# Side-chain swaps in a minibinder against a Catenulispora sigma-24 subunit

The target was the ECF-subfamily sigma-24 subunit of RNA polymerase from Catenulispora, possibly a single domain of it.

Target sequence: MAHDTTERLRGFEEFVATRSQSLMRTAFLLVGTREGAEDLVQSALEKTFPRWSRVRRMDTPEAYVRRIVVNNAHAAWRSAKRLPTVELPGGSDSPALAAASVATAAGDHAEDVTLRDSLLRALDELPHGMRTIVVLRYWEELSVQEVAELRRCSAGTVKSQAARGLARLRELMTAEARSER

Starting binder sequence: MSLEEKFEKFLREFREYLAGKLSKEEARELAIFLLDLFGEVDKQGASKKIRKILRKVMFFFLFKERKR

Predicted starting complex, target first:
């Protein structure tokens, strides 16, 4: 009885301890803020816990949870898109403050902060679907087929959106380099 | 230049970046080079090892994570 309950829940705490950082990175790459990423990962883990005995037997339990993180991000974007007052006073000051806070914690050099901020700004300029496909294809190393299944789109769409996403990021970064000559 | 040659060139420049030898403009050009390599790897089906290294470098740029 107590043994059976412990056995069914075995490994969840270890999974959270060892996989939360990777899930947080995925979530942060999607929503661009630490607080948003924490909310996405926490919600995904809360959904996983009741199903853990089944999930732990999967080939890749982390992939199951990551799918929930991705779906939660898109749901949040759809909700924000319907809300007319998502903009904060002063425009993008809050995202800039969050980015500066993260940069301050990571580095001591102004040039490092500028490069990181350039990468984050470029990611924020991508349409949400394109951003998701770039992140999953290149930084989570999912195959074209895996991304297509997760996003419920064709392999051709995954390939084209991934290529266009990288090209757009290069364009945005190049435009900034020219403006600073 | 082959994908492997581009990757080795990238690694040499990344080591210079880590040594603090790149200007701000050169560091941004290195990040653009990294994005270009992601595209090349995708087109050519490069080895899993190359893809993993490029991913680690991208995470270094974004998160400054260097695990011991």
């Amino acid at each position: 009885m107590a043994h059976d309950t412990t056995e069914r829940l075995r490994g969840f705490e270890e999974f959270v301890a060892t996989r939360s950082q990777s899930l947080m990175r995925t979530a942060f790459l999607l929503v661009g803020t630490r607080e948003g990423a924490e909310d996405l990962v926490q919600s995904a883990l809360e959904k996983t816990f009741p199903r853990w005995s089944r999930v732990r037997r999967m080939d890749t339990p982390e992939a199951y949870v990551r799918r929930i993180v991705v779906n939660n991000a898109h749901a949040a974007w759809r909700s924000a898109k319907r809300l007319p007052t998502v903009e904060l006073p002063g425009g993008s000051d809050s995202p800039a403050l969050a980015a500066a806070s993260v940069a301050t914690a990571a580095g001591d050099h102004a040039e490092d902060v500028t490069l990181r901020d350039s990468l984050l700004r470029a990611l924020d300029e991508l349409p949400h679907g394109m951003r998701t496909i770039v992140v999953l294809r290149y930084w989570e190393e999912l195959s074209v087929q895996e991304v297509a299944e997760l996003r419920r789109c064709s392999a051709g769409t995954v390939k084209s959106q991934a290529a266009r996403g990288l090209a757009r990021l290069r364009e945005l970064m190049t435009a900034e380099a020219r403006s600073e000559r | 230049m082959s994908l492997e040659e581009k990757f080795e060139k990238f690694l040499r420049e990344f080591r210079e970046y880590l040594a603090g030898k790149l200007s701000k403009e050169e560091a941004r050009e290195l990040a653009i080079f990294l994005l270009d390599l992601f595209g090349e790897v995708d087109k050519q089906g490069a080895s899993k090892k190359i893809r993993k290294i490029l991913r680690k470098v991208m995470f270094f740029f974004l998160f400054k994570e260097r695990k011991r």

All structures and binding outcomes described here were predicted from modeled complexes, and none was measured.

## K24N/A31Y

The mutant K24N/A31Y was predicted to bind far more weakly than the starting design. In the binder's second helix, K24 had rested against target T114, while A31 had just grazed target L115 and M173. The mutant could not be placed reliably on the target, so its contacts were unknown. Tyrosine may have been too bulky for the space around alanine, although the loss of K24 could also have mattered. The starting sequence remained the working design.

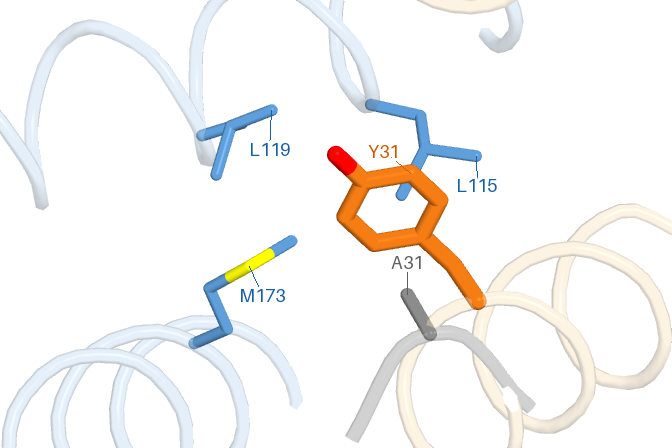
Binder swap A31Y near target L115, L119 and M173, with the old side chain in gray, the new one in orange and target residues in blue. Each close-up shows one of several predicted models, with close polar atoms joined by dashes; the text follows the consensus of the predictions, so the two can differ.

## E25K/R28Y

With E25K/R28Y, predicted binding was greatly improved. R28, in the binder's second helix, had hydrogen-bonded to target S118, lain against A177 and formed a salt bridge with E180. Tyrosine gave up the salt bridge but kept a bond to S118, added one to the backbone of T114 and spread across target T114, L115, S118, M173, E176, A177 and E180. A broad ring with a polar tip plausibly suited this mixed surface. Binder E25 had lacked a stable partner, and its replacement merely brought a positive charge near target R181. Tyrosine was thus the likelier source of the gain, though it was not tested alone. Both swaps entered the working design.

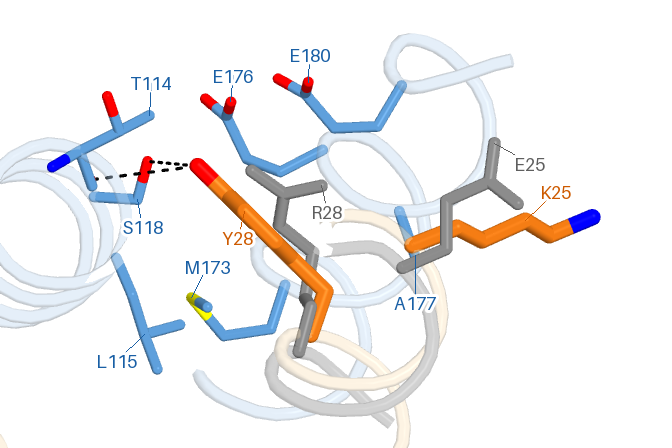
Binder swaps R28Y and E25K, with target T114, L115, S118, M173, E176, A177 and E180.

## K64S/R66Q

Predicted binding was essentially unchanged by K64S/R66Q, in the binder's C-terminal tail. K64 had only brushed target H109 and D112, R66 had made no lasting contact, and neither replacement found a partner. Binder Y28 also lost its contact with target T114, backbone hydrogen bond included, which suggested that this interaction was dispensable. The swaps were not kept.

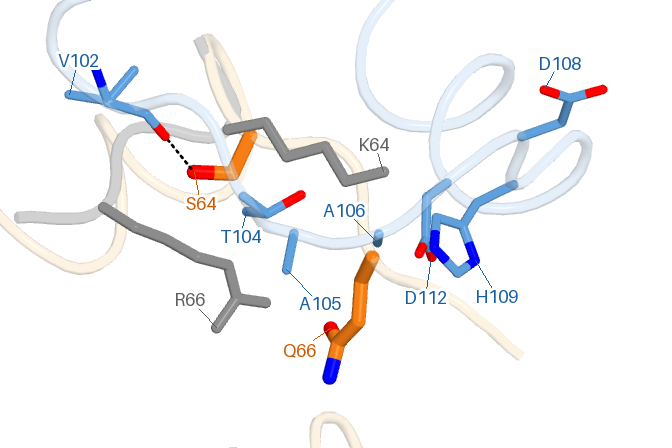
Binder swaps K64S and R66Q, with target V102, T104, A105, A106, D108, H109 and D112.

## Y28F/R55S

Y28F/R55S was predicted to weaken binding. Phenylalanine preserved most of the tyrosine's packing but, lacking a hydroxyl, lost the hydrogen bonds to target S118 and T114. In the binder's third helix, R55 had lain along target W139 and E141 and bonded to the W139 backbone. Serine bonded to the backbone of target Y138 instead and still touched E141, but both it and binder F38 were out of contact with W139. Either the missing hydroxyl or the poorer coverage of tryptophan could have explained the decline, and the working design stood.

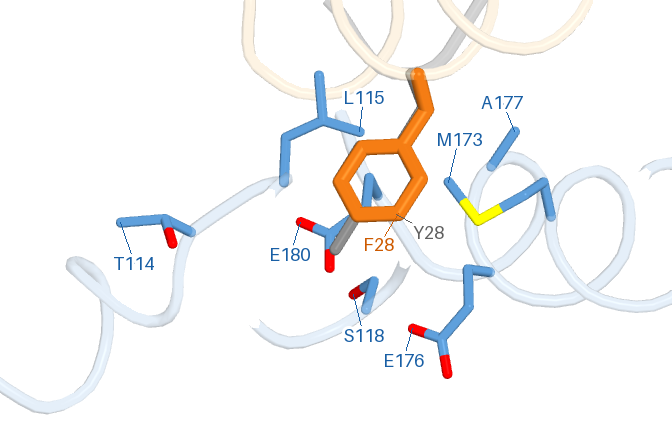
Binder swap Y28F among target T114, L115, S118, M173, E176, A177 and E180.

## Y28R/R55H

The predicted effect of Y28R/R55H was strongly negative. Back at binder position 28, arginine bonded to target S118 and formed salt bridges with E176 and E180, but did not pack on T114 or L115. Histidine at binder position 55 bonded to the target Y138 backbone and touched Y138 and E141, while W139 again lost contact with this position and with binder F38. The salt bridges apparently could not offset the combined loss of packing. Neither swap was retained.

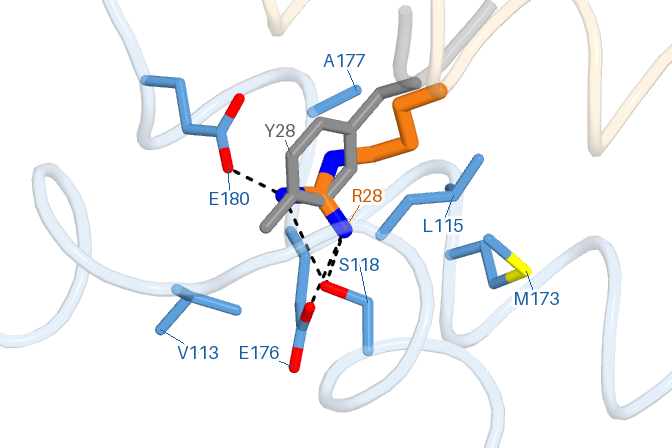
Binder swap Y28R among target V113, L115, S118, M173, E176, A177 and E180.

## M58V/F63K

For M58V/F63K, in the binder's third helix, predicted binding was sharply reduced. Valine still met target W139, as methionine had. Binder F63, however, had packed against target R25, F28 and L29, and lysine held none of these contacts. Binder Y28 also slipped off target T114. A positive charge was probably ill suited to a largely hydrophobic patch bordered by arginine, although a cost from valine could not be excluded. The mutant was discarded.

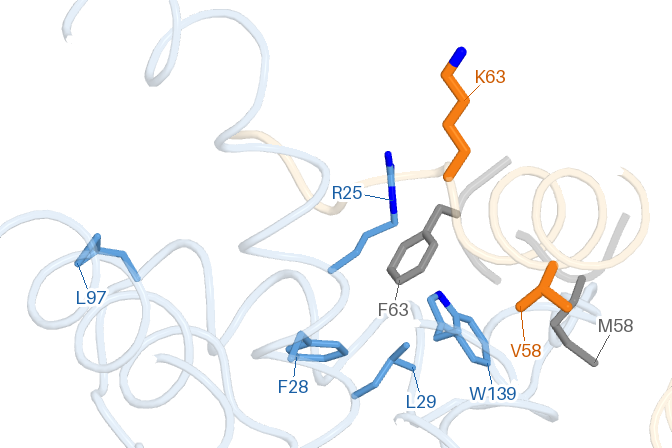
Binder swaps F63K and M58V, with target R25, F28, L29, L97 and W139.

## Y17K/A31E

Y17K/A31E was predicted to weaken binding severely. Y17, in the binder's first helix, had hydrogen-bonded to target D112, and A31 had sat at the edge of target L115 and M173. No dependable binding arrangement emerged for the mutant. Like tyrosine before it, glutamate may have crowded position 31, here also placing a charge beside nonpolar residues. Both larger residues had come with a second swap, however, so this remained an inference. The working design was left as it was.

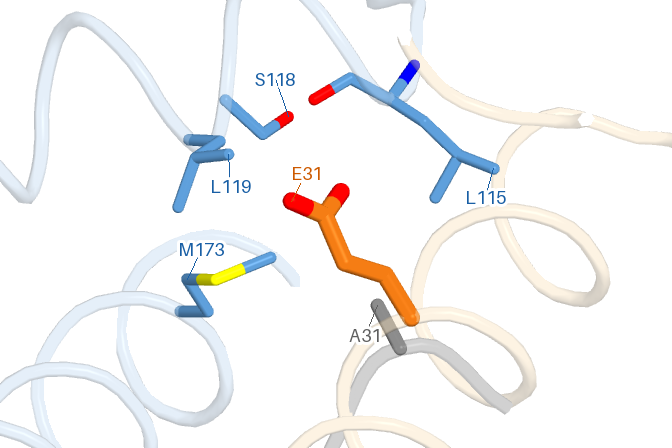
Binder swap A31E near target L115, S118, L119 and M173.

## L22A/Y28H

Predicted binding was reduced in L22A/Y28H. Binder position 22, in a loop, had no persistent target contact with either side chain. Histidine at position 28 packed on target M173, E176 and A177 and bonded to the M173 backbone, but no longer reached T114, L115, S118 or E180. The smaller ring seemed unable to span the surface that tyrosine covered, though L22A might also have affected the binder's own fold. Neither swap was carried forward.

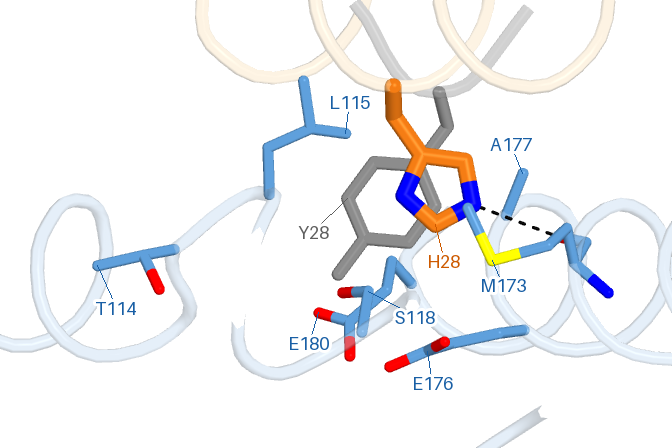
Binder swap Y28H among target T114, L115, S118, M173, E176, A177 and E180.

## K52D/L62N

K52D/L62N, in the binder's third helix, made little difference to predicted binding. Aspartate lost the faint contact of K52 with target E141. L62 had packed on target L119 and L120 and bonded through its backbone to R116, whereas asparagine touched target Q21 and bonded to R25. The binder as a whole shifted: its F14 and Y17 gained contacts with target L115, its Y28 exchanged the T114 bond and L115 packing for a bond to R121, and its K24 left target E111. The new contacts may have balanced the losses, so the result did not show that leucine was unimportant in the original arrangement. The swaps were dropped.

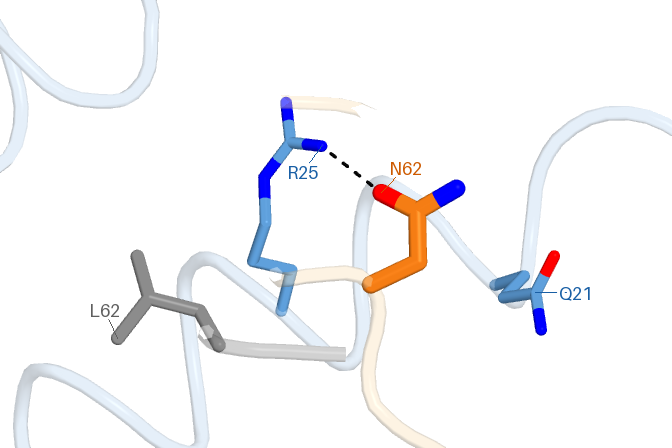
Binder swap L62N with target Q21 and R25, the old binder laid onto the new pose.

## E65M

The single swap E65M had no appreciable predicted effect on binding. E65, in the binder's tail, had formed a salt bridge with target R25; methionine found no stable partner, and binder Y28 stopped packing on target T114. The salt bridge apparently contributed little, as is common for ion pairs on flexible, solvent-exposed segments. The working design kept E65.

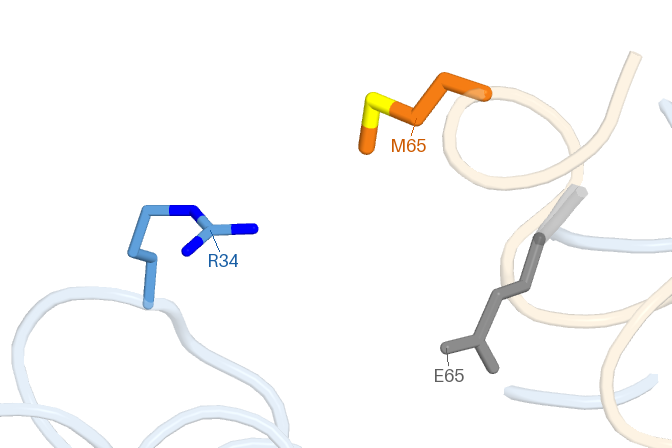
Binder swap E65M with target R34, the old binder laid onto the new pose.

## K52R

K52R left predicted binding about the same. Like lysine, arginine at this position in the binder's third helix only skimmed target E141. The swap preserved the charge without creating a firm interaction, and it was not adopted.

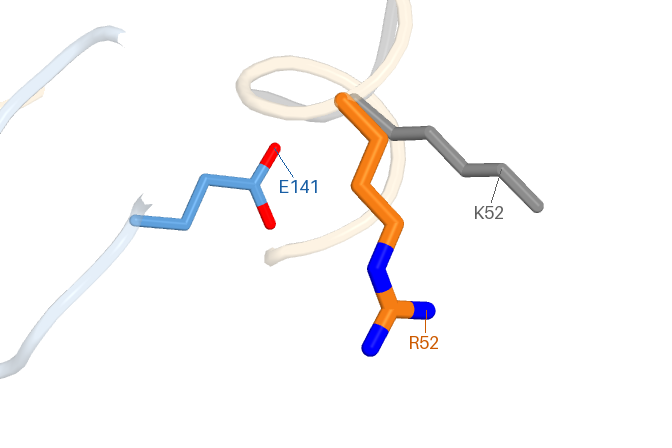
Binder swap K52R near target E141.

## K52N/F61L

For K52N/F61L, predicted binding was effectively unchanged. Asparagine remained in marginal contact with target E141. Binder F61, in the third helix, had packed on target L115 and L119, and leucine retained only L119. Binder R55 lost its bond to the target W139 backbone but also moved away from the like charge of target R25. A smaller hydrophobic residue thus seemed adequate at position 61, though the working design kept phenylalanine and K52.

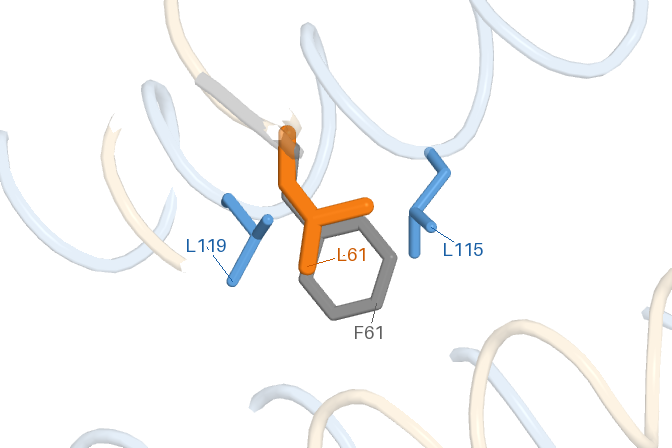
Binder swap F61L beside target L115 and L119.

## I32V

The predicted effect of I32V was neutral. I32, in the binder's second helix, had packed on target M173 and T174, while valine, shorter by a methyl group, touched only M173. The T174 contact seemed to offer no net benefit, and the swap was not carried forward.

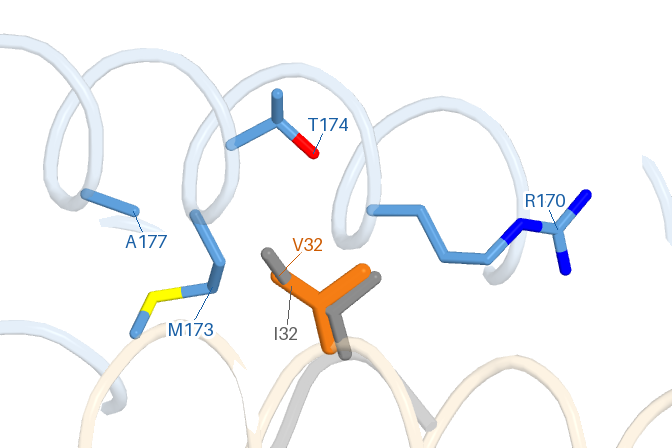
Binder swap I32V near target R170, M173, T174 and A177.

## K52I/F63H

K52I/F63H was predicted to weaken binding. Isoleucine grazed target E141 much as lysine had, whereas histidine lost the packing of binder F63 on target R25, F28 and L29. Since other swaps at position 52 had been tolerated, F63H was the more probable cause. As with lysine at position 63, a more polar side chain seemed a poor match for this patch. The mutant was set aside.

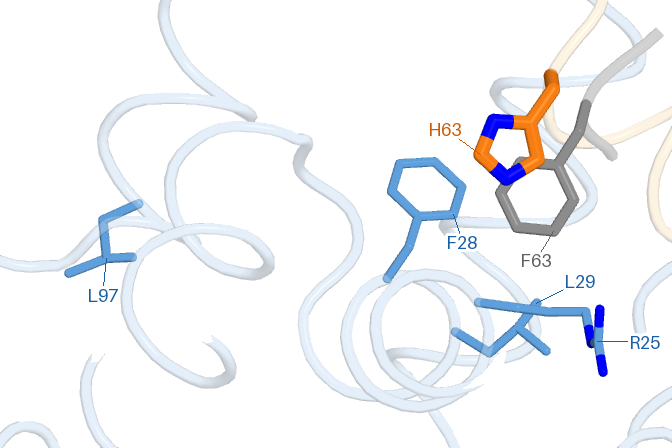
Binder swap F63H near target R25, F28, L29 and L97.

## I32A

Predicted binding was improved by I32A. Alanine made only light contact with target R170, M173 and T174, but binder K25 now packed on target A177, and binder A31 on M173. Binder Y28 gave up its contacts with T114 and M173. Removing the branched side chain, which valine had only shortened, may have let the second helix settle more favorably against the target. This mutant became the working design.

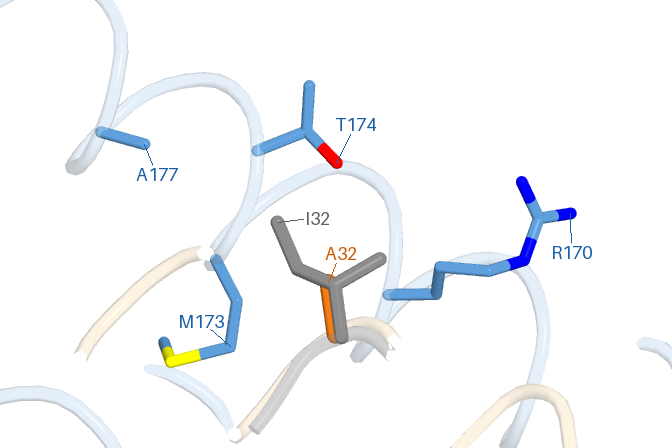
Binder swap I32A near target R170, M173, T174 and A177.

## L35F/F59G

The predicted effect of L35F/F59G was positive. L35, in the binder's second helix, had packed on target L169 and R170; phenylalanine kept both and also reached L119, L166 and M173, apparently filling a hydrophobic hollow more completely. In the third helix, glycine retained only a trace of the contact between F59 and target W139. Binder A32 gained packing on target R170 and binder M58 on Y138, while binder F38 left W139. Binder R55 moved away from target R25, but binder R51 approached the like charge of target R137. The added packing made L35F the more evident contributor, although the swaps were not separated. Both joined the working design.

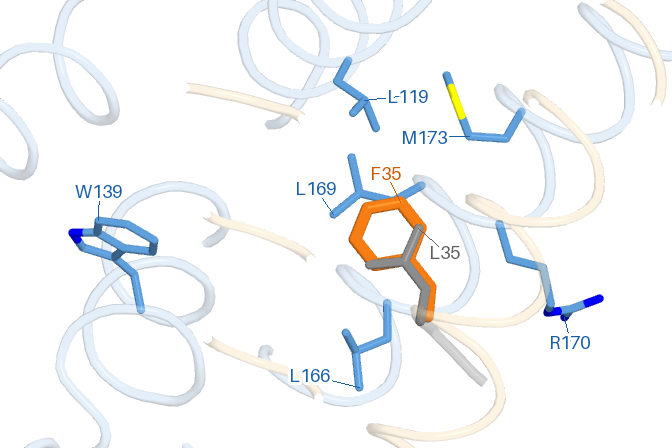
Binder swap L35F among target L119, W139, L166, L169, R170 and M173.

## The resulting design

The best design overall carried E25K/R28Y/I32A/L35F/F59G. It was predicted to bind far more strongly than the starting design, with a confidently modeled interface.

Final binder sequence: MSLEEKFEKFLREFREYLAGKLSKKEAYELAAFLFDLFGEVDKQGASKKIRKILRKVMGFFLFKERKR

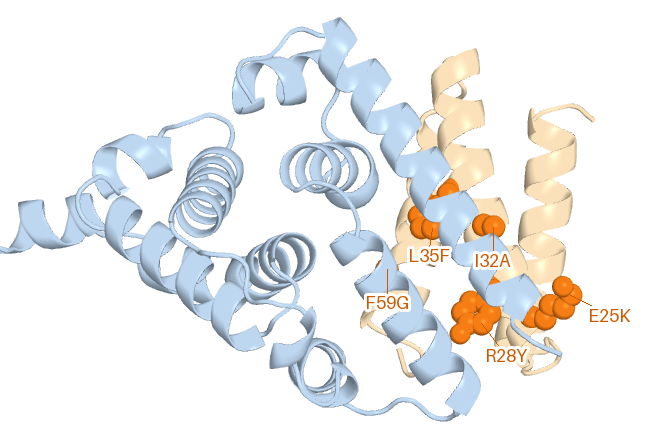
The whole final complex, with the target in pale blue, the binder in pale orange and side chains that differ from the start as orange spheres.

## What the target wants from a binder

The predictions favored large aromatic residues at three binder positions. Tyrosine at 28 covered the target surface from L115 to E180 while bonding to S118. Phenylalanine at 35 lay among target L119, L166, L169, R170 and M173, and phenylalanine at 63 rested on target R25, F28 and L29. Small residues were favored between the first two: alanine at 32, the only improvement isolated by a single swap, and probably alanine at 31.

Around these, the final model placed binder F38, R55 and M58 against the target's Y138/W139 region, and binder F61 and L62 against its leucines, including L119. Binder Y17 bonded to target D112, and binder D42 to R137 and Y138. Their individual contributions were not established, and F38 and D42 were never varied. Binder positions 52 and 64–66 appeared permissive, and position 59 did not seem to need a ring.

On the evidence of paired swaps, the predictions argued against bulk or charge at binder position 31, polar residues at 63, replacing Y28 and shortening R55. Overall, they favored well-fitted aromatic packing, with small neighbors leaving room for it, over additional salt bridges.